The target is an NTP pyrophosphohydrolase-like domain.

Target sequence: MNLIELQNKIHQQNISKGWWDNPRSFSTFTNLGVSEISEAVEADRKGLMDDKLEHYKGVPVESADGGIRTMDVLSSLGNETFDPSQRVVDIINAKGKDLDFLMALSTWCMSKAWEEMELLGNKGVAMQHLRDALFVLFEIMYMFNHNPIDLMLEKHSFNAVRPDHKRENREKEGGKKY

Starting minibinder sequence: QRERLRAAVSRLSPRQRSVAIRYIFGLFASGDDDLDDLSDEDAAKIAAIVPLVQRPDGSVDFEAYRDFRELIYE

Predicted complex (target, then binder):
């Protein structure tokens, strides 16, 4: 499965679950992406395994969640490529394998996408920053010896059957609104 | 297969290694890499890596890609 196929699979499932029934701001998407990266930071600080995929460390699973959210919003924007910018590749090559740096870099990419979209109106540039964020999240998953496509597929398949993601449960009082 | 990948990576300058990462990552997206934007030398060296990480069906062999990334950082 290539990344375009994965992106489309993720987005179609989220549509079927009703997540796209009402418009959400781009700020909401970047907040949710950053929240997943923050969960990765917490997992690293505490040495956590994932609550749901209990055989995996939390850092790569939260990075996969960040990737899933990034692909979902990229699909909504009509994304057709995943090439990272040469600049982000060069930054990672110069720094090497440094988890704290990579988590900060992915957050920075999310924030740059937010700036370009919300403050500057540059959709194409914002999308490139999201692609760069995904590339960085892939690097994190590689550090933990995961195939990022397989890990994202596994987490996405788990999300397909979660009670808190089902349309009927979200429409109940106390359900997730976004 | 790793020894062939090592030989191909060893022919890359530091600049060419960074460019190769960008283009080989692109195979995950489409299975189609467009090397026309590169010099003939860069394109030829990167094209030699493609069959070492990409399967005949166009999918990326993750273990070969992981080996490629490890060899880049050596």
């Amino acid at each position: 499965m290539n990344l375009i196929e994965l992106q489309n699979k993720i987005h179609q499932q989220n549509i079927s679950k009703g997540w796209w029934d009402n418009p959400r701001s781009f700020s909401t998407f970047t907040n949710l992406g950053v929240s997943e990266i923050s969960e990765a930071v917490e997992a690293d600080r505490k040495g956590l395994m994932d609550d749901k995929l209990e055989h995996y460390k939390g850092v790569p699973v939260e990075s996969a969640d960040g990737g899933i959210r990034t692909m979902d919003v990229l699909s909504s924007l009509g994304n057709e490529t995943f090439d990272p910018s040469q600049r982000v590749v060069d930054i990672i090559n110069a720094k090497g394998k440094d988890l704290d740096f990579l988590m900060a870099l992915s957050t920075w990419c999310m924030s740059k996408a937010w700036e370009e979209m919300e403050l500057l109106g540059n959709k194409g540039v914002a999308m490139q920053h999201l692609r760069d964020a995904l590339f960085v999240l892939f690097e994190i998953m590689y550090m933990f010896n995961h195939n990022p496509i397989d890990l994202m597929l596994e987490k996405h398949s788990f999300n397909a059957v979660r009670p808190d993601h089902k349309r009927e449960n979200r429409e109940k009082e106390g359900g997730k609104k976004y | 297969q790793r020894e062939r990948l090592r030989a191909a990576v060893s022919r890359l300058s530091p600049r060419q290694r960074s460019v190769a990462i960008r283009y080989i990552f692109g195979l995950f997206a489409s299975g189609d890499d467009d090397l026309d934007d590169l010099s003939d030398e860069d394109a030829a060296k990167i094209a030699a890596i493609v069959p070492l990480v990409q399967r005949p069906d166009g999918s990326v062999d993750f273990e070969a890609y992981r080996d490629f990334r490890e060899l880049i950082y050596e």

All structures and outcomes below come from a structural model and, however plausible, remain untested predictions.

## Candidate 1: Y73F

With Y73F, the modelled interface deteriorates. Tyr73, on the binder's helix 4, only grazes the target's Ile92, Asn93 and Glu139, yet without its hydroxyl the binder cannot be placed with confidence. Such faint contacts do not explain the loss.

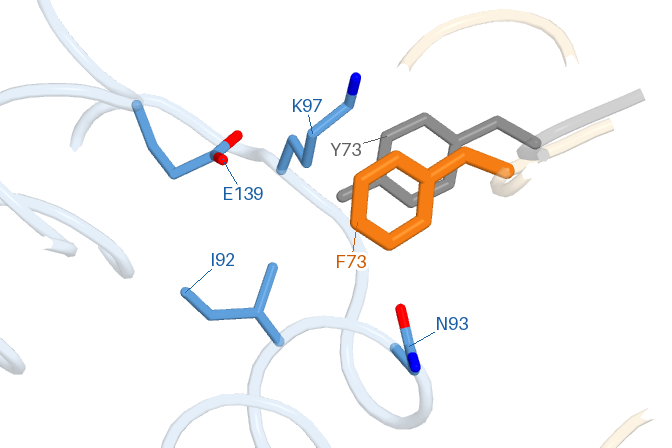
Y73F beside the target's Ile92, Asn93, Lys97 and Glu139, with the old side chain gray, the new one orange and target residues blue. Only one of the repeated predictions is pictured each time, with dashes for its possible hydrogen bonds; the text goes by what most predictions agree on, which may be fewer bonds.

## Candidate 2: R69Y

The modelled interface deteriorates under R69Y. Arg69 on helix 4 forms a salt bridge with the target's Glu139, while the tyrosine variant has no reliable docked position. The acidic partner probably calls for a positive charge, which tyrosine lacks.

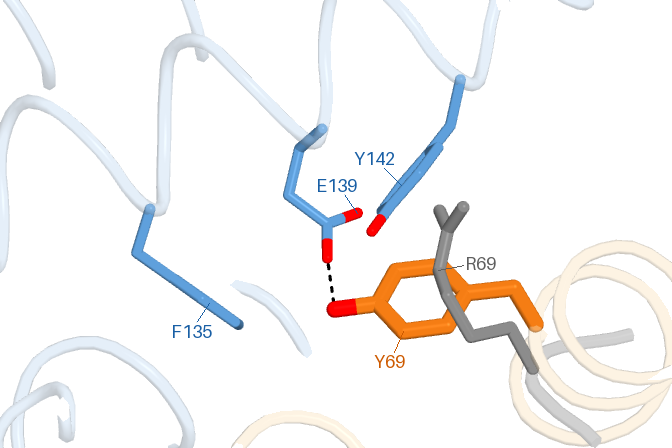
R69Y near the target's Phe135, Glu139 and Tyr142.

## Candidate 3: F28M

F28M leaves the modelled interface about the same. Phe28 on helix 2 lies against the target's Leu3 and Ile149 and makes a backbone-to-backbone hydrogen bond with Leu3. Methionine keeps the Leu3 interactions but lets go of Ile149, suggesting that the ring is dispensable.

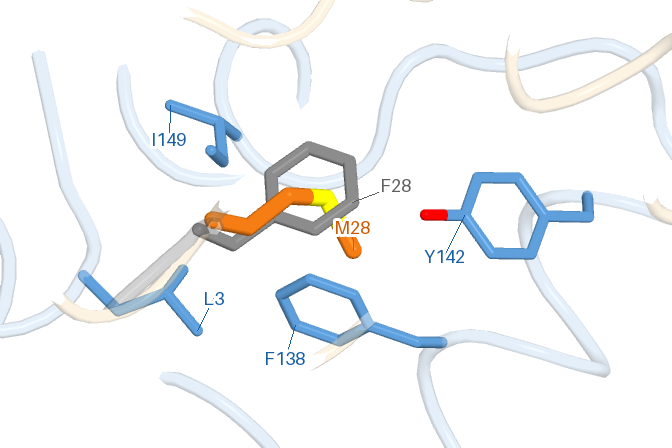
F28M with the target's Leu3, Phe138, Tyr142 and Ile149.

## Candidate 4: V19L

V19L makes no real difference to the modelled interface. Valine and leucine at this helix 2 position both merely brush the target's Gln86.

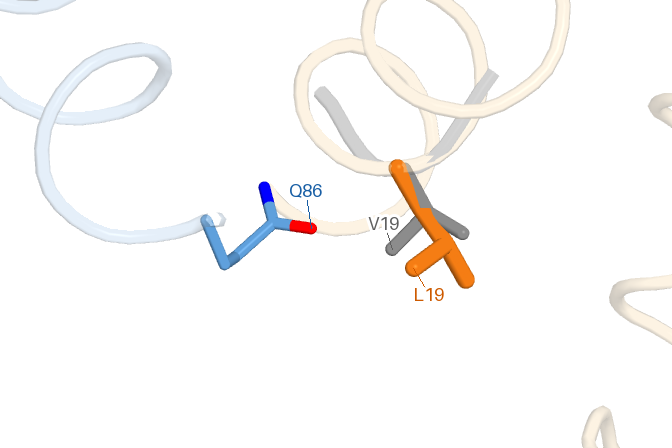
V19L next to the target's Gln86.

## Candidate 5: F28M/F62M

With F28M/F62M, the modelled interface holds steady. Met28 behaves as it does alone. On helix 4, Phe62 rests on the target's Tyr142, His146, Asn147 and Pro148, whereas Met62 keeps Tyr142 and Asn147 and trades the others for Ile149. A flexible hydrophobic chain seems an adequate substitute.

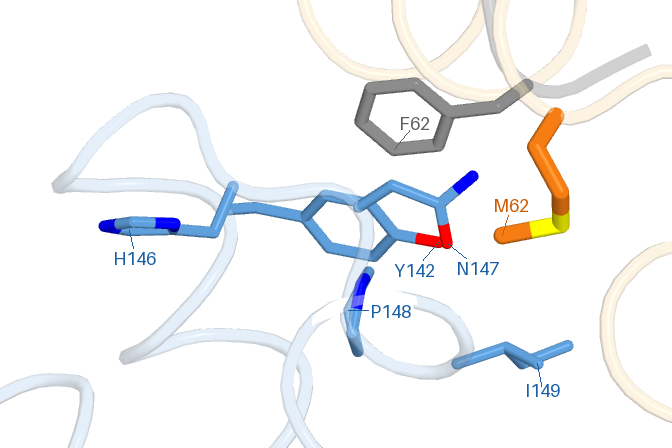
F62M among the target's Tyr142, His146, Asn147, Pro148 and Ile149.

## Candidate 6: G26I/F28H

The modelled interface improves with G26I/F28H, which becomes the parent sequence. On helix 2, Gly26 hardly reaches the target's Asp83, but isoleucine packs against it. His28 leaves the target's Leu3 and Ile149 to lie against Tyr142 and hydrogen-bond to it, as a polar ring can.

The binder's Ala29 takes over the backbone bond and packing with Leu3, and its Tyr65 gains a hydrogen bond to Tyr142. Its Ile21 and Phe25 lose touch with the target's Phe135 and Leu3, respectively. Neither swap can be credited alone.

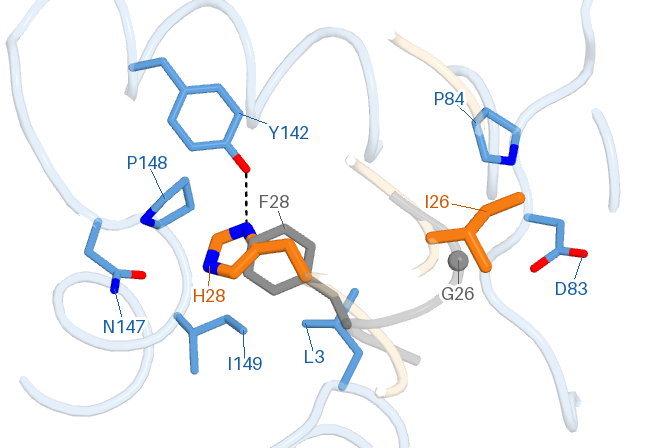
G26I/F28H with the target's Leu3, Asp83, Pro84, Tyr142 and Ile149.

## Candidate 7: S18Y/Y73L

Under S18Y/Y73L, the modelled interface deteriorates. Ser18 on helix 2 hydrogen-bonds to the target's Gln86 and Asp90. Tyrosine gives up these bonds for one to the Pro84 backbone and lies along Ser85, Gln86 and Val89. The binder's Arg22 leaves that backbone for a salt bridge with the target's Asp83.

Leu73 keeps its predecessor's contact with the target's Lys97 and adds Asn93. Disrupting the serine's bonds is a plausible cause, though either swap could contribute.

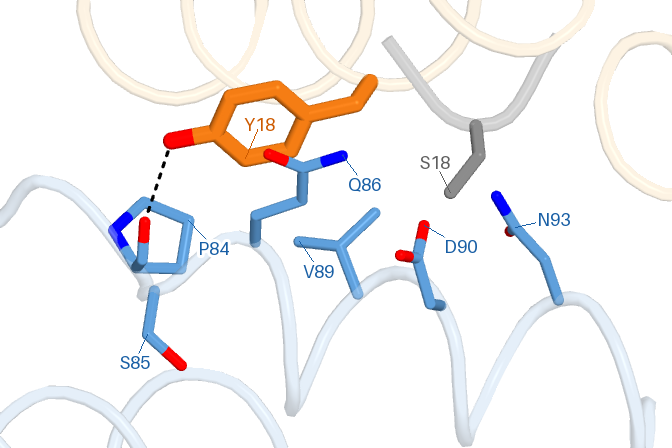
S18Y with the target's Pro84, Ser85, Gln86, Val89 and Asp90.

## Candidate 8: F25A

F25A makes the modelled interface deteriorate sharply. Phe25 on helix 2 sits against the target's Pro84, Phe135 and Phe138, and with only a methyl group there, no dependable complex emerges. The ring likely anchors the binder in this hydrophobic patch.

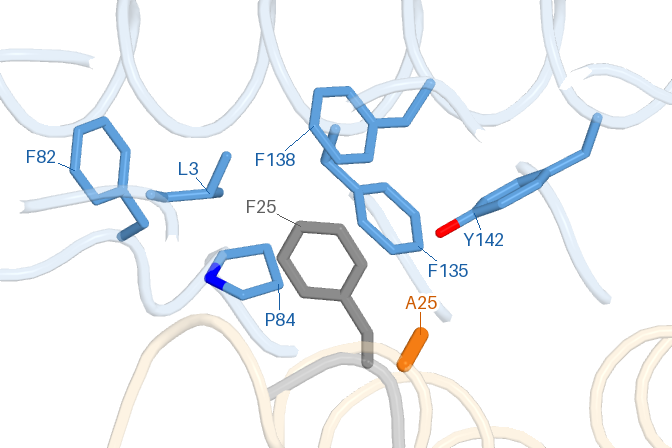
F25A overlaid on the parent's pose, near the target's Pro84, Phe135 and Phe138.

## Candidate 9: P14T/R69K

The modelled interface is essentially unchanged by P14T/R69K. Proline and threonine at position 14 of helix 2 both just skim the target's Asn93. Lys69 preserves arginine's salt bridge to the target's Glu139 and its packing on Tyr142, supporting the idea that charge is what counts here.

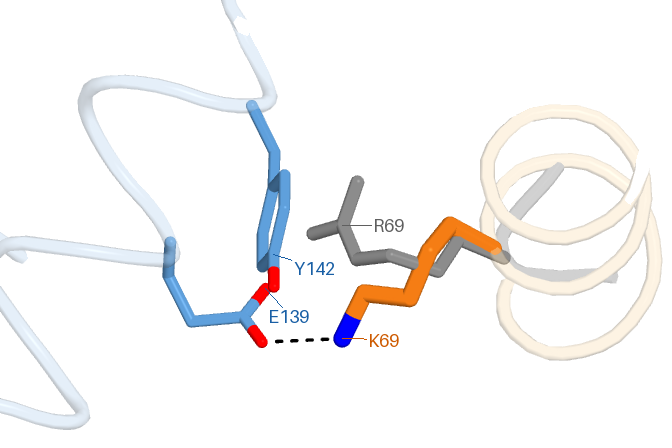
R69K with the target's Glu139 and Tyr142.

## Candidate 10: I26M

With I26M, the modelled interface deteriorates. Methionine retains isoleucine's contact with the target's Asp83 and reaches Phe82, while the binder's Tyr73 picks up Ile92. However, the binder's Arg22 and His28 lose their packing on the target's Val89 and Tyr142, respectively. The longer chain may unsettle helix 2.

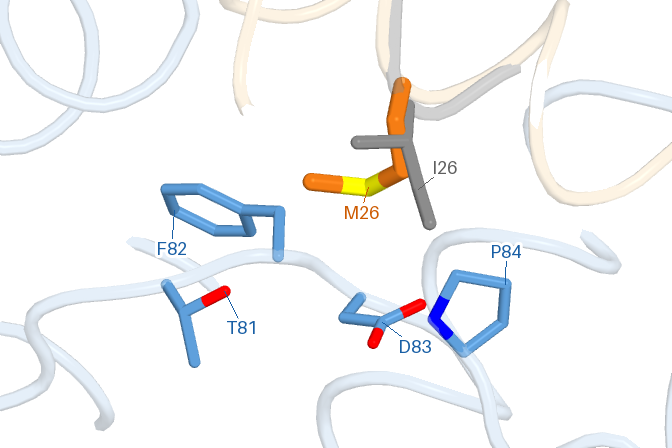
I26M along the target's Thr81, Phe82, Asp83 and Pro84.

## Candidate 11: S18A/R22Y/A29R

The modelled interface deteriorates badly with S18A/R22Y/A29R, and the binder's placement becomes uncertain. All these swaps lie on helix 2. Alanine removes the hydroxyl serving the target's Gln86 and Asp90. Tyrosine replaces an arginine that bonds to the target's Pro84 backbone and lies against Gln86 and Val89. Arg29 brings a long, charged chain beside the target's hydrophobic Leu3. Any of them could be responsible.

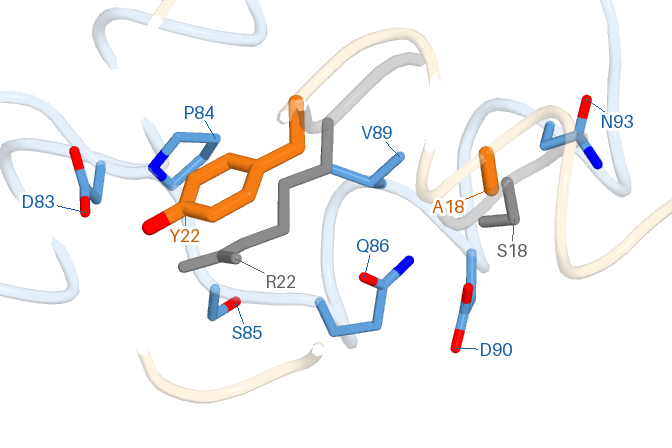
S18A and R22Y overlaid on the parent's pose, near the target's Pro84, Gln86, Val89 and Asp90.

## Candidate 12: F25Y/Y65K/E70P

Under F25Y/Y65K/E70P, the modelled interface deteriorates severely, leaving no trustworthy pose. Tyr25 adds a hydroxyl in the nonpolar patch at the target's Phe135 and Phe138. Lys65 replaces a ring that packs and hydrogen-bonds with the target's Tyr142. Glu70 scarcely meets the target's Lys97, but proline there could distort helix 4. These effects cannot be separated.

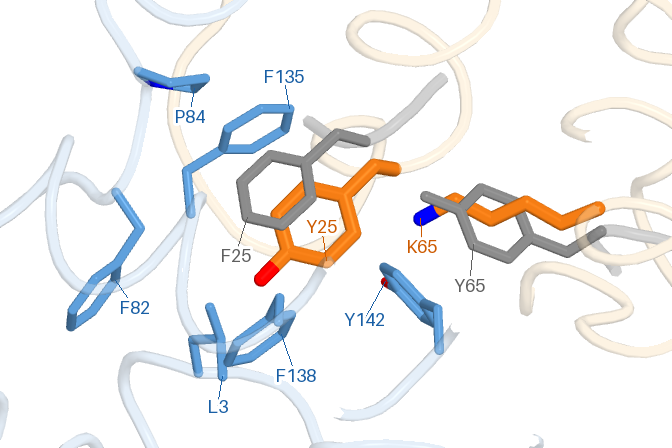
F25Y and Y65K overlaid on the parent's pose, near the target's Phe135, Phe138 and Tyr142.

## Candidate 13: V19Y/R22H/Y65E

V19Y/R22H/Y65E causes the modelled interface to deteriorate, although the local contacts look sound. Tyr19 packs on the target's Gln86, His22 keeps arginine's contacts and adds a hydrogen bond to Gln86, and Glu65 still engages Tyr142.

Elsewhere, the backbone bond to the target's Leu3 shifts from the binder's Ala29 to His28, which loses its packing on Tyr142. This partial return to the starting arrangement may be the cost, but no single swap can be blamed.

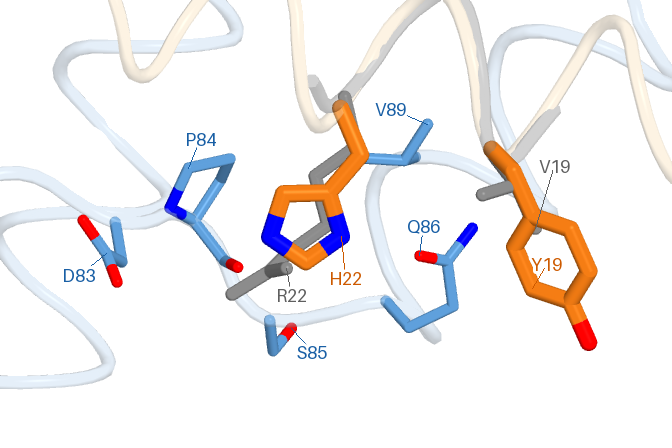
V19Y and R22H with the target's Pro84, Gln86 and Val89.

## Candidate 14: A29V

A29V improves the modelled interface and is carried into the parent sequence. Valine keeps alanine's backbone bond and packing with the target's Leu3 and also reaches Phe138. The small branched side chain appears to fill spare hydrophobic space.

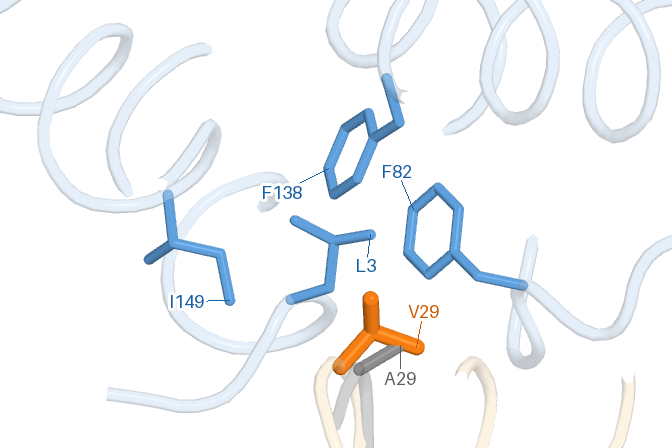
A29V among the target's Leu3, Phe82, Phe138 and Ile149.

## Candidate 15: I21N

The modelled interface improves with I21N, giving a new parent sequence. Ile21 on helix 2 packs on the target's Val89 and Asn93. Asparagine stays against Val89 and hydrogen-bonds to Asn93, while the binder's Ser18 gains a bond to the target's Asp90 backbone. An amide probably suits this partly polar site better than a hydrocarbon.

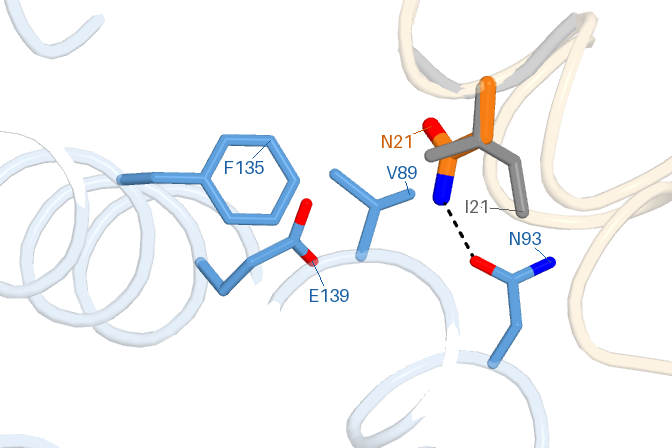
I21N with the target's Val89, Asn93, Phe135 and Glu139.

## Candidate 16: S30Q/Y65L/R66Q

With S30Q/Y65L/R66Q, the modelled interface improves, and all three swaps join the parent sequence. Ser30 on helix 2 only grazes the target's Asn2, whereas the longer glutamine hydrogen-bonds to Thr81, Asp83 and the backbone of Phe82, on which it also packs.

On helix 4, Leu65 gives up tyrosine's hydrogen bond to the target's Tyr142 but still rests against it. Gln66 bonds to the target's Asn145 and Tyr142 backbone, where arginine only skimmed Asn145. The new amide bonds plausibly drive the gain, though no swap is tested alone.

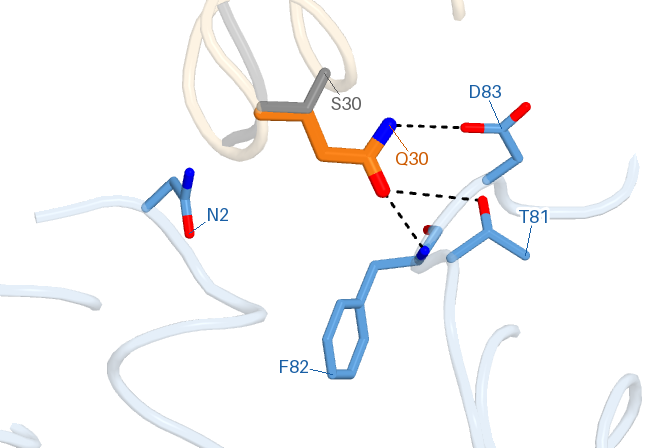
S30Q with the target's Asn2, Thr81, Phe82 and Asp83.

## Candidate 17: V29M

Under V29M, the modelled interface deteriorates. Methionine keeps valine's contacts with the target's Leu3 and Phe138 and extends to Pro148 and Ile149, but the binder's Gln30 loses its bond to Thr81. The site seems to have room for valine, while a longer chain may displace its neighbor.

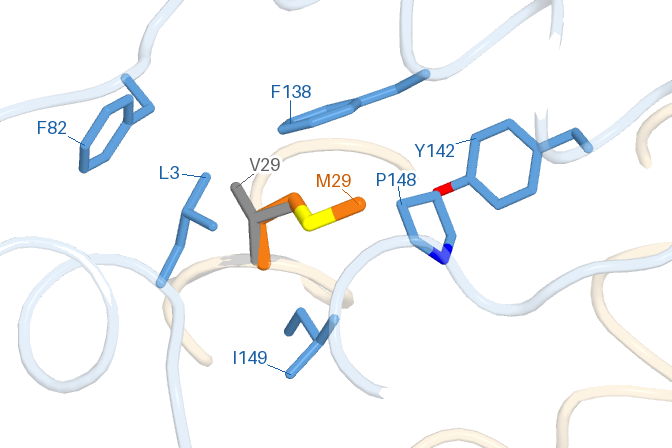
V29M among the target's Leu3, Phe138, Pro148 and Ile149.

## Candidate 18: V19I

V19I leaves the modelled interface much as it is, so the parent sequence stands. Isoleucine, like valine, hardly meets the target's Gln86. The binder's Arg15 gains a salt bridge to the target's Asp90 as Ser18 loses packing there, with no net benefit.

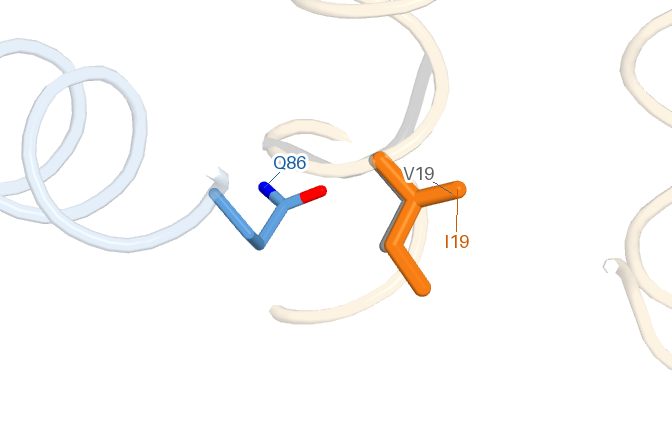
V19I next to the target's Gln86.

## The resulting design

The best design is candidate 16, which carries I21N/G26I/F28H/A29V/S30Q/Y65L/R66Q. Its modelled interface is confidently placed and greatly improved over the start.

Final sequence: QRERLRAAVSRLSPRQRSVANRYIFILHVQGDDDLDDLSDEDAAKIAAIVPLVQRPDGSVDFEALQDFRELIYE

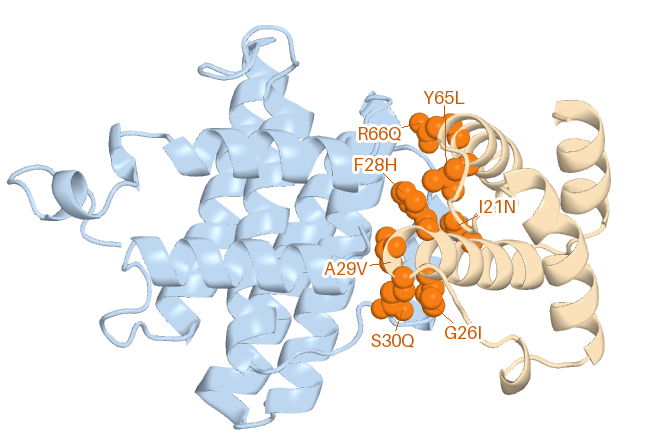
The whole final complex, with the target pale blue, the binder pale orange and side chains that differ from the start as orange spheres.

## What the target wants

On the binder's helix 2, the predictions favor phenylalanine at 25 against the target's Pro84, Phe135 and Phe138, and compact, branched hydrophobic residues at 26 and 29. Polar groups surround this core: Ser18 for the target's Gln86 and Asp90, Asn21 for Asn93, Arg22 for the Pro84 backbone, His28 for Tyr142, and Gln30 for the loop from Thr81 to Asp83.

On helix 4, they favor a positive charge at 69 facing the target's Glu139, hydrophobic side chains at 62 and 65 against Tyr142, and Gln66 near Asn145. Tyrosine is preferred at 73, where it hydrogen-bonds to Glu139 in the final model. The support for binder positions 18, 22, 30, 65 and 66, and for histidine at 28, comes only from combined swaps.

The predictions argue against shrinking the binder's Phe25, replacing its Arg69 or Tyr73 with tyrosine or phenylalanine respectively, and placing methionine at 26 or 29, where extra reach coincides with lost contacts elsewhere. Modest changes at the peripheral positions 14 and 19 are expected to offer little.